Q: What is the target, and where does the binder sit?

A: The target is rubrerythrin from Bacillota. The binder, an antibody Fv, covers a mostly helical surface rich in lysine and arginine. Every structure and binding effect here is a computed estimate, not a measurement.

Q: Here is the target sequence: MASQKLLDLIIEAMKDERHDRKKYKLMMEMTKSDLVRNQIRFAYIDEGIHYKMFRQIYFELTGKWIDVVRPPVKLAPTLIGNVKTSIDGELAAVEMYREIRSMLTLRSQRDRLFRIITDEQEHATRFVYVYSILK

And here is the starting Fv: VH: QVQLVESGGGVVQPGRSLRLSCAASGFTFSSYEMHWVRQAPGKGLEWVAVISSDGSEKYSVDSVKGRFTISRDNSKNTLFLQMNSLRAEDTAVYYCAKVRTVVPPDDAMDVWGQGTTVTVSS VL: QSVLTQPPSVSAAPGQKVTISCSGSSSNIVGNDVSWYQQLPGTAPKLLIYDDDDRPSGIPDRFSGSKSGTSTTLGITGLQTGDEADYYCGTYDDDLKGGVFGGGTKLTVL

The two are predicted to dock like this:
């Protein structure tokens, strides 16, 4: 039986993934640079995949499908401001998702979290690169 | 004024070919993915094909694969659909459509042309 | 049949509210952005809703979108006779690698 703490963290992850997908879509609209836009696009695509993966894991743990309302997205006034907050968000996600992974017991679930965690670290790296372009 | 105008429709026999064109104006055509969507008489919308902004990636619905080819000429702001080996079931109004933003093909189609009619009959 | 399932028709009186449902799957609605389109008789489709619940400029707020799981819903309040049209949901499908539409819903305002 999955703990309530694990389930609450998965729900929070699902909210974060929906939030960040919308945020990154809006950020891509804030630039004319194909290079910058393409870096953000990698994160945008992954957030949809991660949402589905967390949703599937929740079903595997509970036998029930759960869905979340997307939290409101509030952008900073500038693209570079949003890049900075996205770096912080991606790194915070790495920490939270490692905690989720530590509570999972099935290898297939743990391997999916490993992919998600390494994707979030990749996103932070891409946003640092974007920061260096925009600075 | 963002505008899409399709042309090239007509009445043709099964097995023949047609080439549809879509002339774009009022936006930076080369930045946007473009779609073809069709609608058979009295039926709903059916997605047909998409092409990436630079033309390097193309996808189409299984029923037209190998027969229809989407292409674009960014220097002329024109989208094309080459339709070969036409069948009766390809009879439809064909629309071109622009995605709302430069984000991947899962975005909404915010501008549509008026459509061009293709009729495939013996 | 259509990848996304919509009721064939709905109806309501002027001034009332109607909802139009659209059912899909985890390969489309769950992870991808949902759009809604209005097609007035004899015209091309027009975008009503994008990104699940956003309205383009010029679309009144009596049109709304929502999404839960594998389902999405278009809401129309304050029905007007000019709202008689066909309505389509649309999204991307990960397995088909392309766009998919619902079969369409004819709205009649009585």
């Amino acid at each position: 039986m999955a703990s309530q703490k694990l389930l609450d963290l998965i729900i929070e992850a699902m909210k974060d993934e929906r939030h960040d997908r919308k945020k990154y879509k809006l950020m891509m609209e804030m630039t004319k640079s194909d290079l910058v836009r393409n870096q953000i696009r990698f994160a945008y695509i992954d957030e949809g995949i991660h949402y589905k993966m967390f949703r599937q894991i929740y079903f595997e743990l509970t036998g029930k499908w759960i869905d979340v309302v997307r939290p409101p997205v509030k952008l900073a006034p500038t693209l570079i401001g949003n890049v900075k907050t996205s770096i912080d968000g991606e790194l915070a996600a790495v920490e939270m998702y490692r905690e989720i992974r530590s509570m999972l017991t099935l290898r297939s679930q743990r391997d999916r979290l490993f992919r998600i965690i390494t994707d979030e670290q990749e996103h932070a790296t891409r946003f640092v690169y974007v920061y260096s372009i925009l600075k | 004024q963002v505008q899409l105008v399709e042309s090239g429709g007509g009445v043709v026999q099964p097995g023949r070919s047609l080439r549809l064109s879509c002339a774009a104006s009022g936006f930076t055509f080369s930045s946007y993915e473009m779609h073809w969507v069709r609608q058979a008489p009295g039926k709903g919308l059916e997605w047909v094909a998409v092409i990436s902004s630079d033309g390097s990636e193309k996808y189409s619905v299984d029923s037209v694969k190998g027969r229809f080819t989407i292409s674009r000429d960014n220097s002329k702001n024109t989208l094309f659909l080459q339709m070969n080996s036409l069948r009766a079931e390809d009879t439809a109004v064909y629309y071109c459509a622009k995605v709302r933003t430069v984000v991947p093909p899962d975005d909404a189609m915010d501008v549509w042309g008026q459509g061009t009619t293709v009729t495939v009959s013996s | 049949q259509s990848v996304l399932t919509q009721p064939p028709s709905v109806s309501a009186a002027p001034g009332q509210k109607v909802t139009i449902s659209c059912s899909g799957s985890s390969s489309n609605i769950v992870g991808n952005d949902v759009s809604w389109y209005q097609q007035l008789p004899g015209t091309a489709p027009k975008l009503l809703i994008y990104d699940d619940d956003d309205r383009p400029s010029g679309i009144p707020d009596r049109f709304s979108g929502s999404k839960s799981g594998t389902s999405t819903t278009l809401g129309i309040t304050g029905l007007q006779t000019g709202d008689e049209a066909d309505y389509y949901c649309g999204t991307y499908d990960d397995d088909l690698k392309g766009g998919v539409f619902g079969g369409g819903t004819k709205l009649t305002v009585l």

How are the residues labelled?

A: H: and L: mark the binder's heavy and light chains, and unprefixed residues are the target's. Numbering runs sequentially along each chain. The parent sequence is the best design so far.

Q: Is the variant with H:T101R, H:D107E and L:D94G a downgrade from the start?

A: Yes, a large predicted downgrade. In the parent sequence, H:Thr101 hydrogen-bonds to Glu29, while H:Asp107 and L:Asp94 form salt bridges with Lys25 and Lys52, respectively. Glycine cannot keep such a bridge, but the variant cannot be placed reliably on the target, so the cause is uncertain.

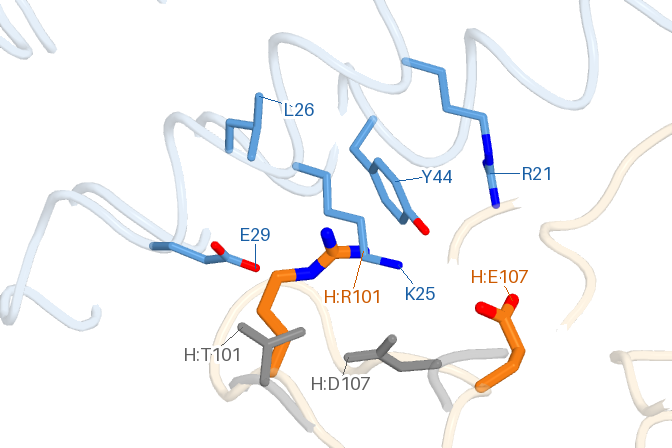
H:T101R and H:D107E are overlaid on the parent's pose near Lys25 and Glu29, with old side chains gray, new ones orange and target residues blue. Dashes in these pictures mark polar contacts in a single prediction; the description keeps to bonds found in a majority of the models.

Q: What do H:T101S, H:P104V and L:D53E do to affinity?

A: They raise predicted affinity, and all three carry forward. H:Ser101 only grazes Glu29, H:Val104 rests against Lys25 whereas proline met Arg41 and Tyr44, and L:Glu53 keeps the bridge to Arg70. H:Val103 gains contact with Glu29 and a backbone hydrogen bond to Arg41, though L:Ser26 loses its bond to Lys52. The heavy-chain loop may settle better without that proline.

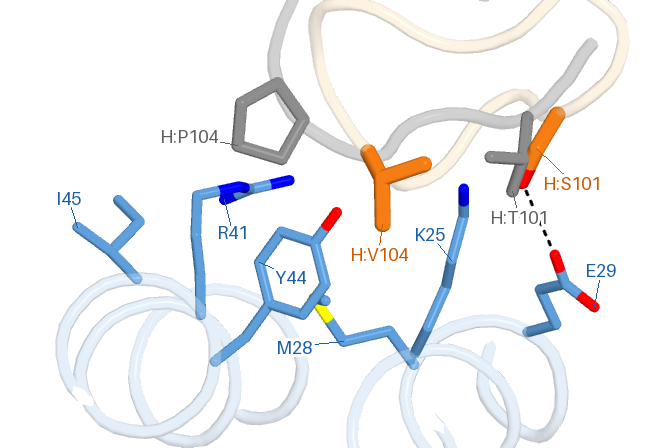
H:P104V and H:T101S appear with Lys25, Glu29, Arg41 and Tyr44.

Q: Do H:R100L and L:D94P strengthen or weaken the complex?

A: They weaken the modelled complex greatly. H:Arg100 pairs with Glu29 and L:Asp94 with Lys52, whereas neither replacement holds a steady contact. A new bridge from L:Asp54 to Arg70 apparently cannot compensate.

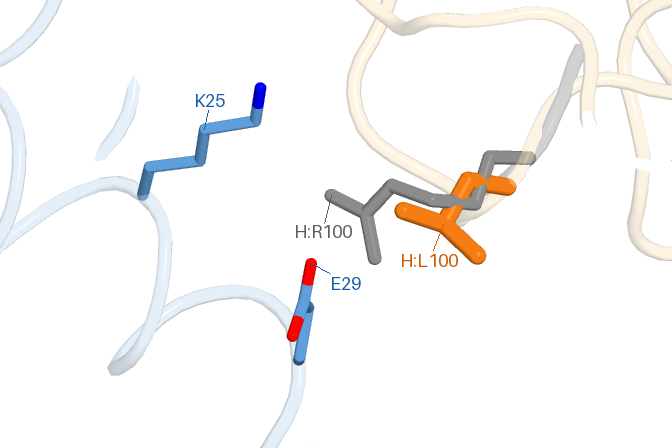
H:R100L is shown with Lys25 and Glu29.

Q: Do L:S26T, L:V30D and L:D54Y leave binding unchanged?

A: No, predicted binding falls sharply. In the parent, L:Ser26 brushes Lys52 and Arg55, L:Val30 lies against both and Tyr51, and L:Asp54 pairs with Lys22. The variant has no trustworthy pose, but charging a hydrophobic contact and removing a salt bridge are plausible costs.

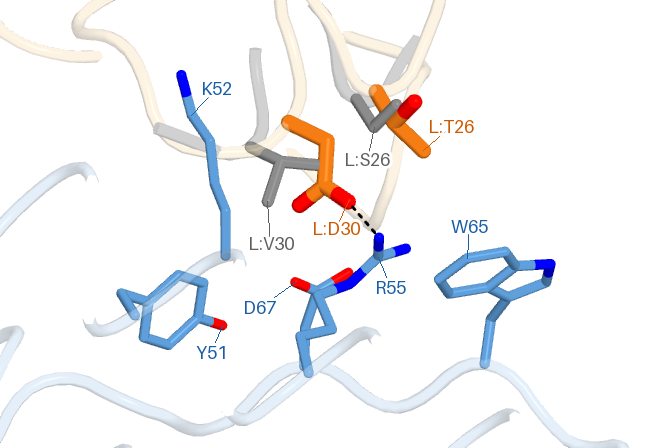
L:V30D and L:S26T appear with Tyr51, Lys52 and Arg55.

Q: Is the variant with H:R100K and H:D107P a stronger or weaker binder than the parent sequence?

A: Stronger, by prediction, and it becomes the parent. The old bridges to Glu29 and Lys25 disappear, and neither new residue steadily touches the target. However, H:Arg100's positive charge no longer crowds Lys25. H:Val103 shifts from Glu29 to Lys25 and Tyr44, and H:Val104 takes over its backbone bond to Arg41. Less repulsion and a reseated loop may outweigh the lost bridges.

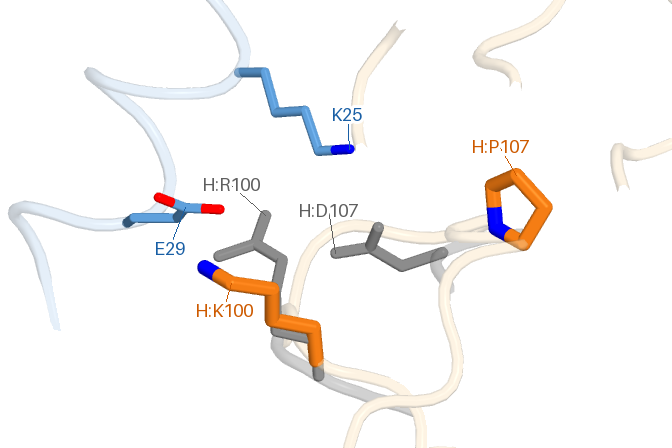
H:R100K and H:D107P are shown with Lys25 and Glu29.

Q: What happens to binding with L:D51W and L:E53Y?

A: It is expected to get much weaker. L:Asp51 bridges both Lys22 and Lys25, and L:Glu53 pairs with Arg70. Bulky neutral rings cannot replace those charge pairs, which may be why no dependable pose emerges.

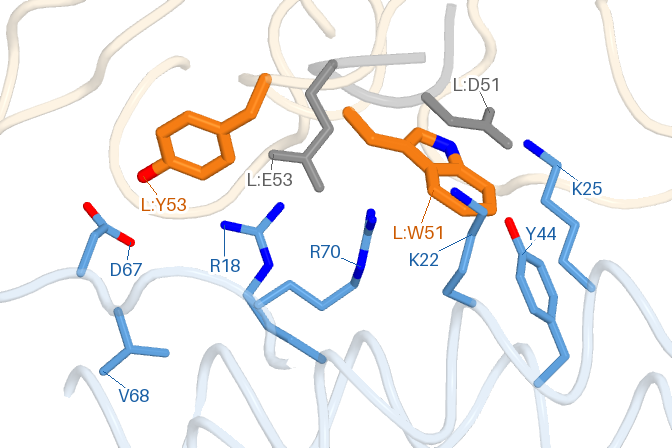
L:D51W and L:E53Y appear with Lys22, Lys25 and Arg70.

Q: Should the variant with H:S101D and H:V104T count as a downgrade?

A: Yes, a severe one in the predictions. H:Ser101 hydrogen-bonds to Glu29 in the current parent, while aspartate puts a like charge beside it, probably causing repulsion. H:Thr104 still hydrogen-bonds to Arg41, but L:Asp51 loses a backbone bond with Arg70.

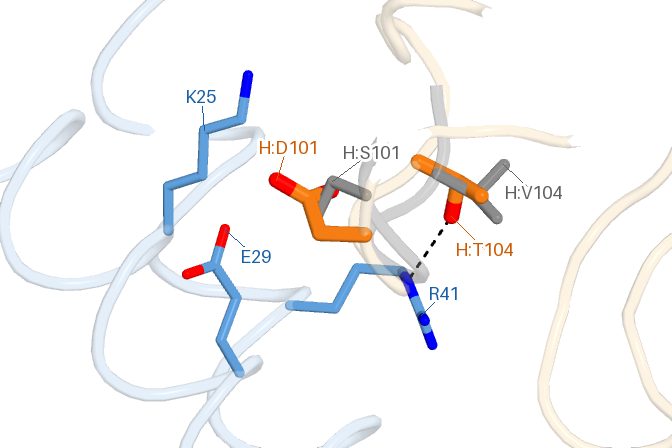
H:V104T and H:S101D are shown with Lys25, Glu29 and Arg41.

Q: What do H:E57K and L:Y92R do to affinity?

A: They lower computed affinity. Neither position has a steady target contact before or after, and H:Val102 even gains one with Glu29, so contacts do not explain the drop. Added positive charge may be unwelcome opposite this basic surface.

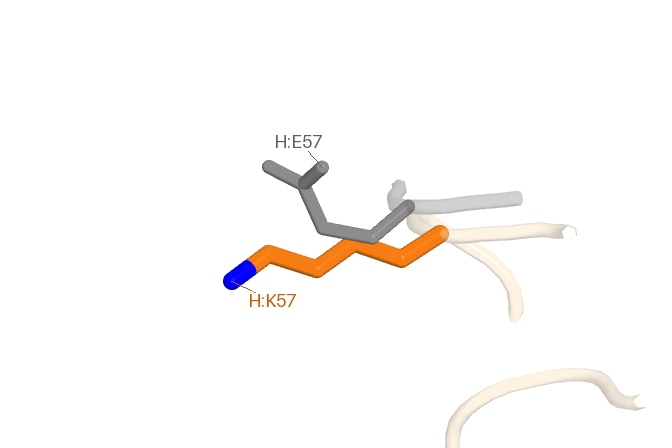
H:E57K is shown with no target residue near enough to draw.

Q: Do H:D106A, L:S27Y and L:D33W strengthen or weaken the complex?

A: They are predicted to weaken it greatly. H:Asp106's bridge to Lys25 goes, as do L:Asp33's to Arg21 and Lys25, along with backbone bonds to Asp67 and Arg70. L:Trp33 lies against Arg18, Arg21, Lys22 and Arg70, and L:Tyr27 newly reaches Lys52, but extra packing seems a poor substitute for charge pairing.

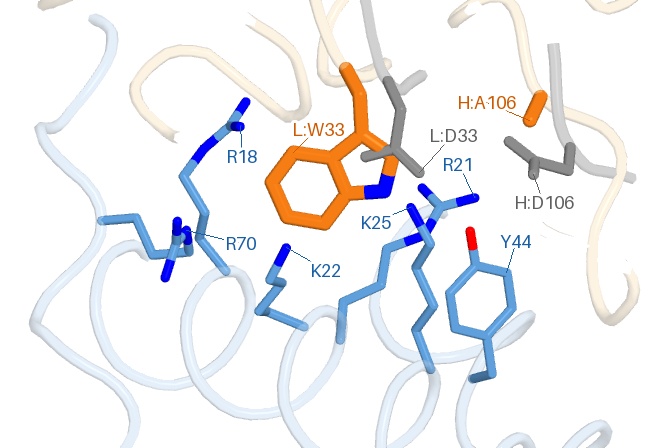
L:D33W and H:D106A appear with Arg18, Arg21, Lys22 and Lys25.

Q: Do H:V99T, L:D33E and L:E53D leave binding unchanged?

A: No, predicted binding goes up, and all three carry forward. L:Glu33 gives up Lys25 but keeps the Arg21 bridge, and both touches and hydrogen-bonds to Tyr44. Neighbouring L:Gly31 and L:Asn32 gain hydrogen bonds to Arg21. L:Asp53 still pairs with Arg70, and H:Thr99, like the valine, has no steady contact. The longer acid is thus the likeliest contributor, though no variant isolates it.

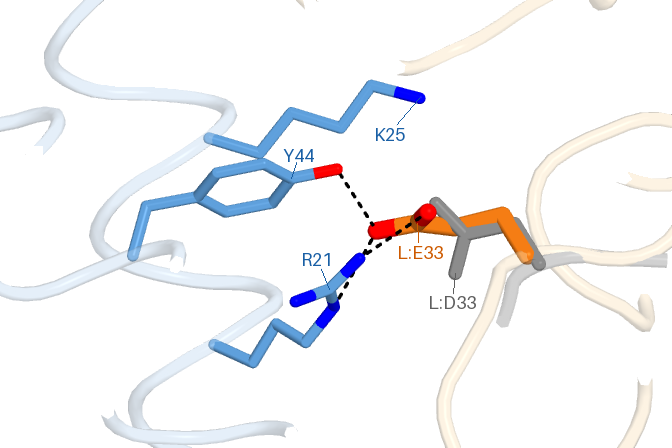
L:D33E is shown with Arg21, Lys25 and Tyr44.

Q: Is the variant with H:V103I, L:N32S and L:E33S stronger or weaker than the parent sequence?

A: Far weaker, as modelled. H:Ile103 keeps valine's partners, Lys25, Met28, Glu29 and Tyr44, but neither serine engages the target. Losing the light-chain network around Arg21 and Tyr44 probably matters most, although backbone bonds to Arg41 and Arg70 also go.

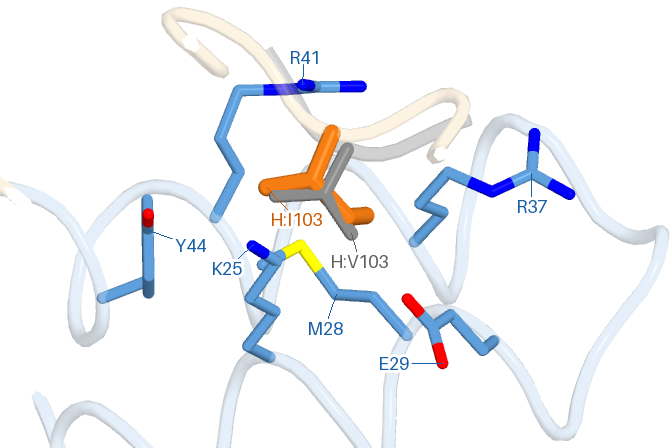
H:V103I appears with Lys25, Met28, Glu29 and Tyr44.

Q: What happens if we go with H:V102Q, H:D106Q and L:V30L?

A: Predicted binding gets much weaker. H:Gln102 hardly reaches Arg37, where valine packs, and H:Gln106 reduces the Lys25 salt bridge to a hydrogen bond. L:Leu30 keeps the same partners. Elsewhere, H:Val103 loses Tyr44 and two links to Arg70 disappear. The glutamines look the likelier cause.

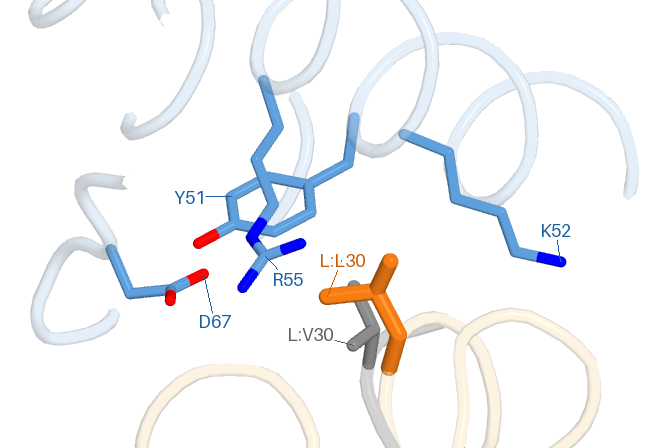
L:V30L is shown with Tyr51, Lys52 and Arg55.

Q: Is the variant with H:D106W, L:V30D and L:D51Y a downgrade?

A: Yes, a steep predicted downgrade. It removes both acids that hold Lys25 and puts a charge where L:Val30 meets Tyr51. Any of these could hurt, and without a credible pose the new contacts are unknown.

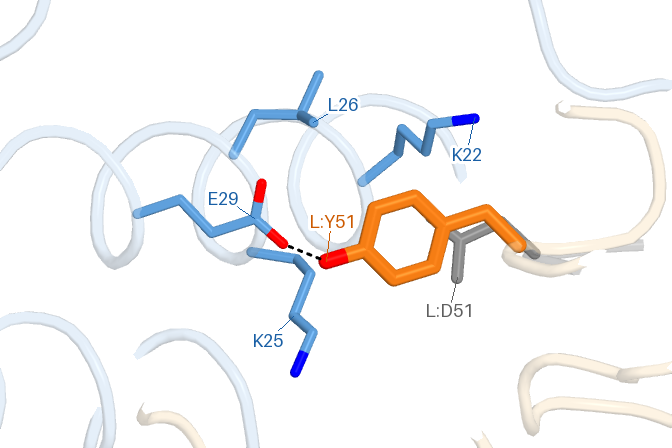
L:D51Y appears with Lys22 and Lys25.

Q: What do H:S101Q, L:D52Y and L:D54W do to affinity?

A: They lower expected affinity sharply. In the parent, H:Ser101 bonds to Glu29, L:Asp52 bridges Arg18 and Arg70, and L:Asp54 bridges Lys22. The variant's placement is uncertain, but trading acids for aromatics presumably sacrifices that attraction.

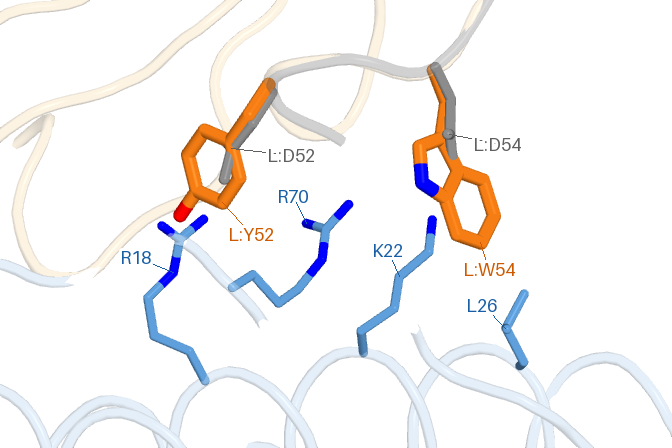
L:D54W and L:D52Y are overlaid on the parent's pose near Arg18, Lys22 and Arg70.

Q: Which design comes out best overall?

A: The one carrying H:V99T, H:R100K, H:T101S, H:P104V, H:D107P and L:D33E. It is predicted to bind far better than the start, with a confidently modelled interface.

Its sequence is: VH: QVQLVESGGGVVQPGRSLRLSCAASGFTFSSYEMHWVRQAPGKGLEWVAVISSDGSEKYSVDSVKGRFTISRDNSKNTLFLQMNSLRAEDTAVYYCAKTKSVVVPDPAMDVWGQGTTVTVSS VL: QSVLTQPPSVSAAPGQKVTISCSGSSSNIVGNEVSWYQQLPGTAPKLLIYDDDDRPSGIPDRFSGSKSGTSTTLGITGLQTGDEADYYCGTYDDDLKGGVFGGGTKLTVL

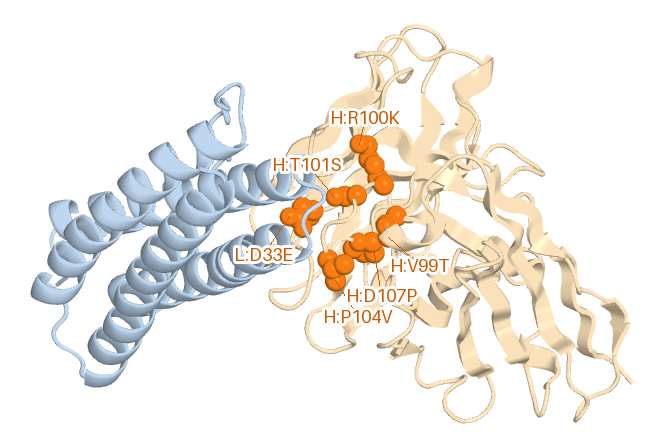
The final complex shows the target in pale blue and the binder in pale orange, with side chains that differ from the start as orange spheres.

Q: What does this target want from a binder?

A: The predictions favor acids facing its basic residues. L:Asp51 through L:Asp54 cover Arg18, Lys22, Lys25 and Arg70, while H:Asp106 meets Lys25 and L:Asp94 meets Lys52. L:Glu33, supported by L:Asn32, holds Arg21 and also reaches Tyr44.

They also favor compact hydrophobic side chains: H:Val102 against Arg37, H:Val103 against Met28 and Tyr44, and L:Val30 against Tyr51. A small hydroxyl side chain, H:Ser101, suits Glu29, and H:Val104 offers its backbone to Arg41. Some salt bridges can be traded away, as those of H:Arg100 and H:Asp107 are.

They disfavor replacing the remaining interface acids with aromatic or other neutral residues, placing an acid beside Glu29 or in place of L:Val30, and adding positive charge. Because every variant combines edits, each single-position preference is an inference.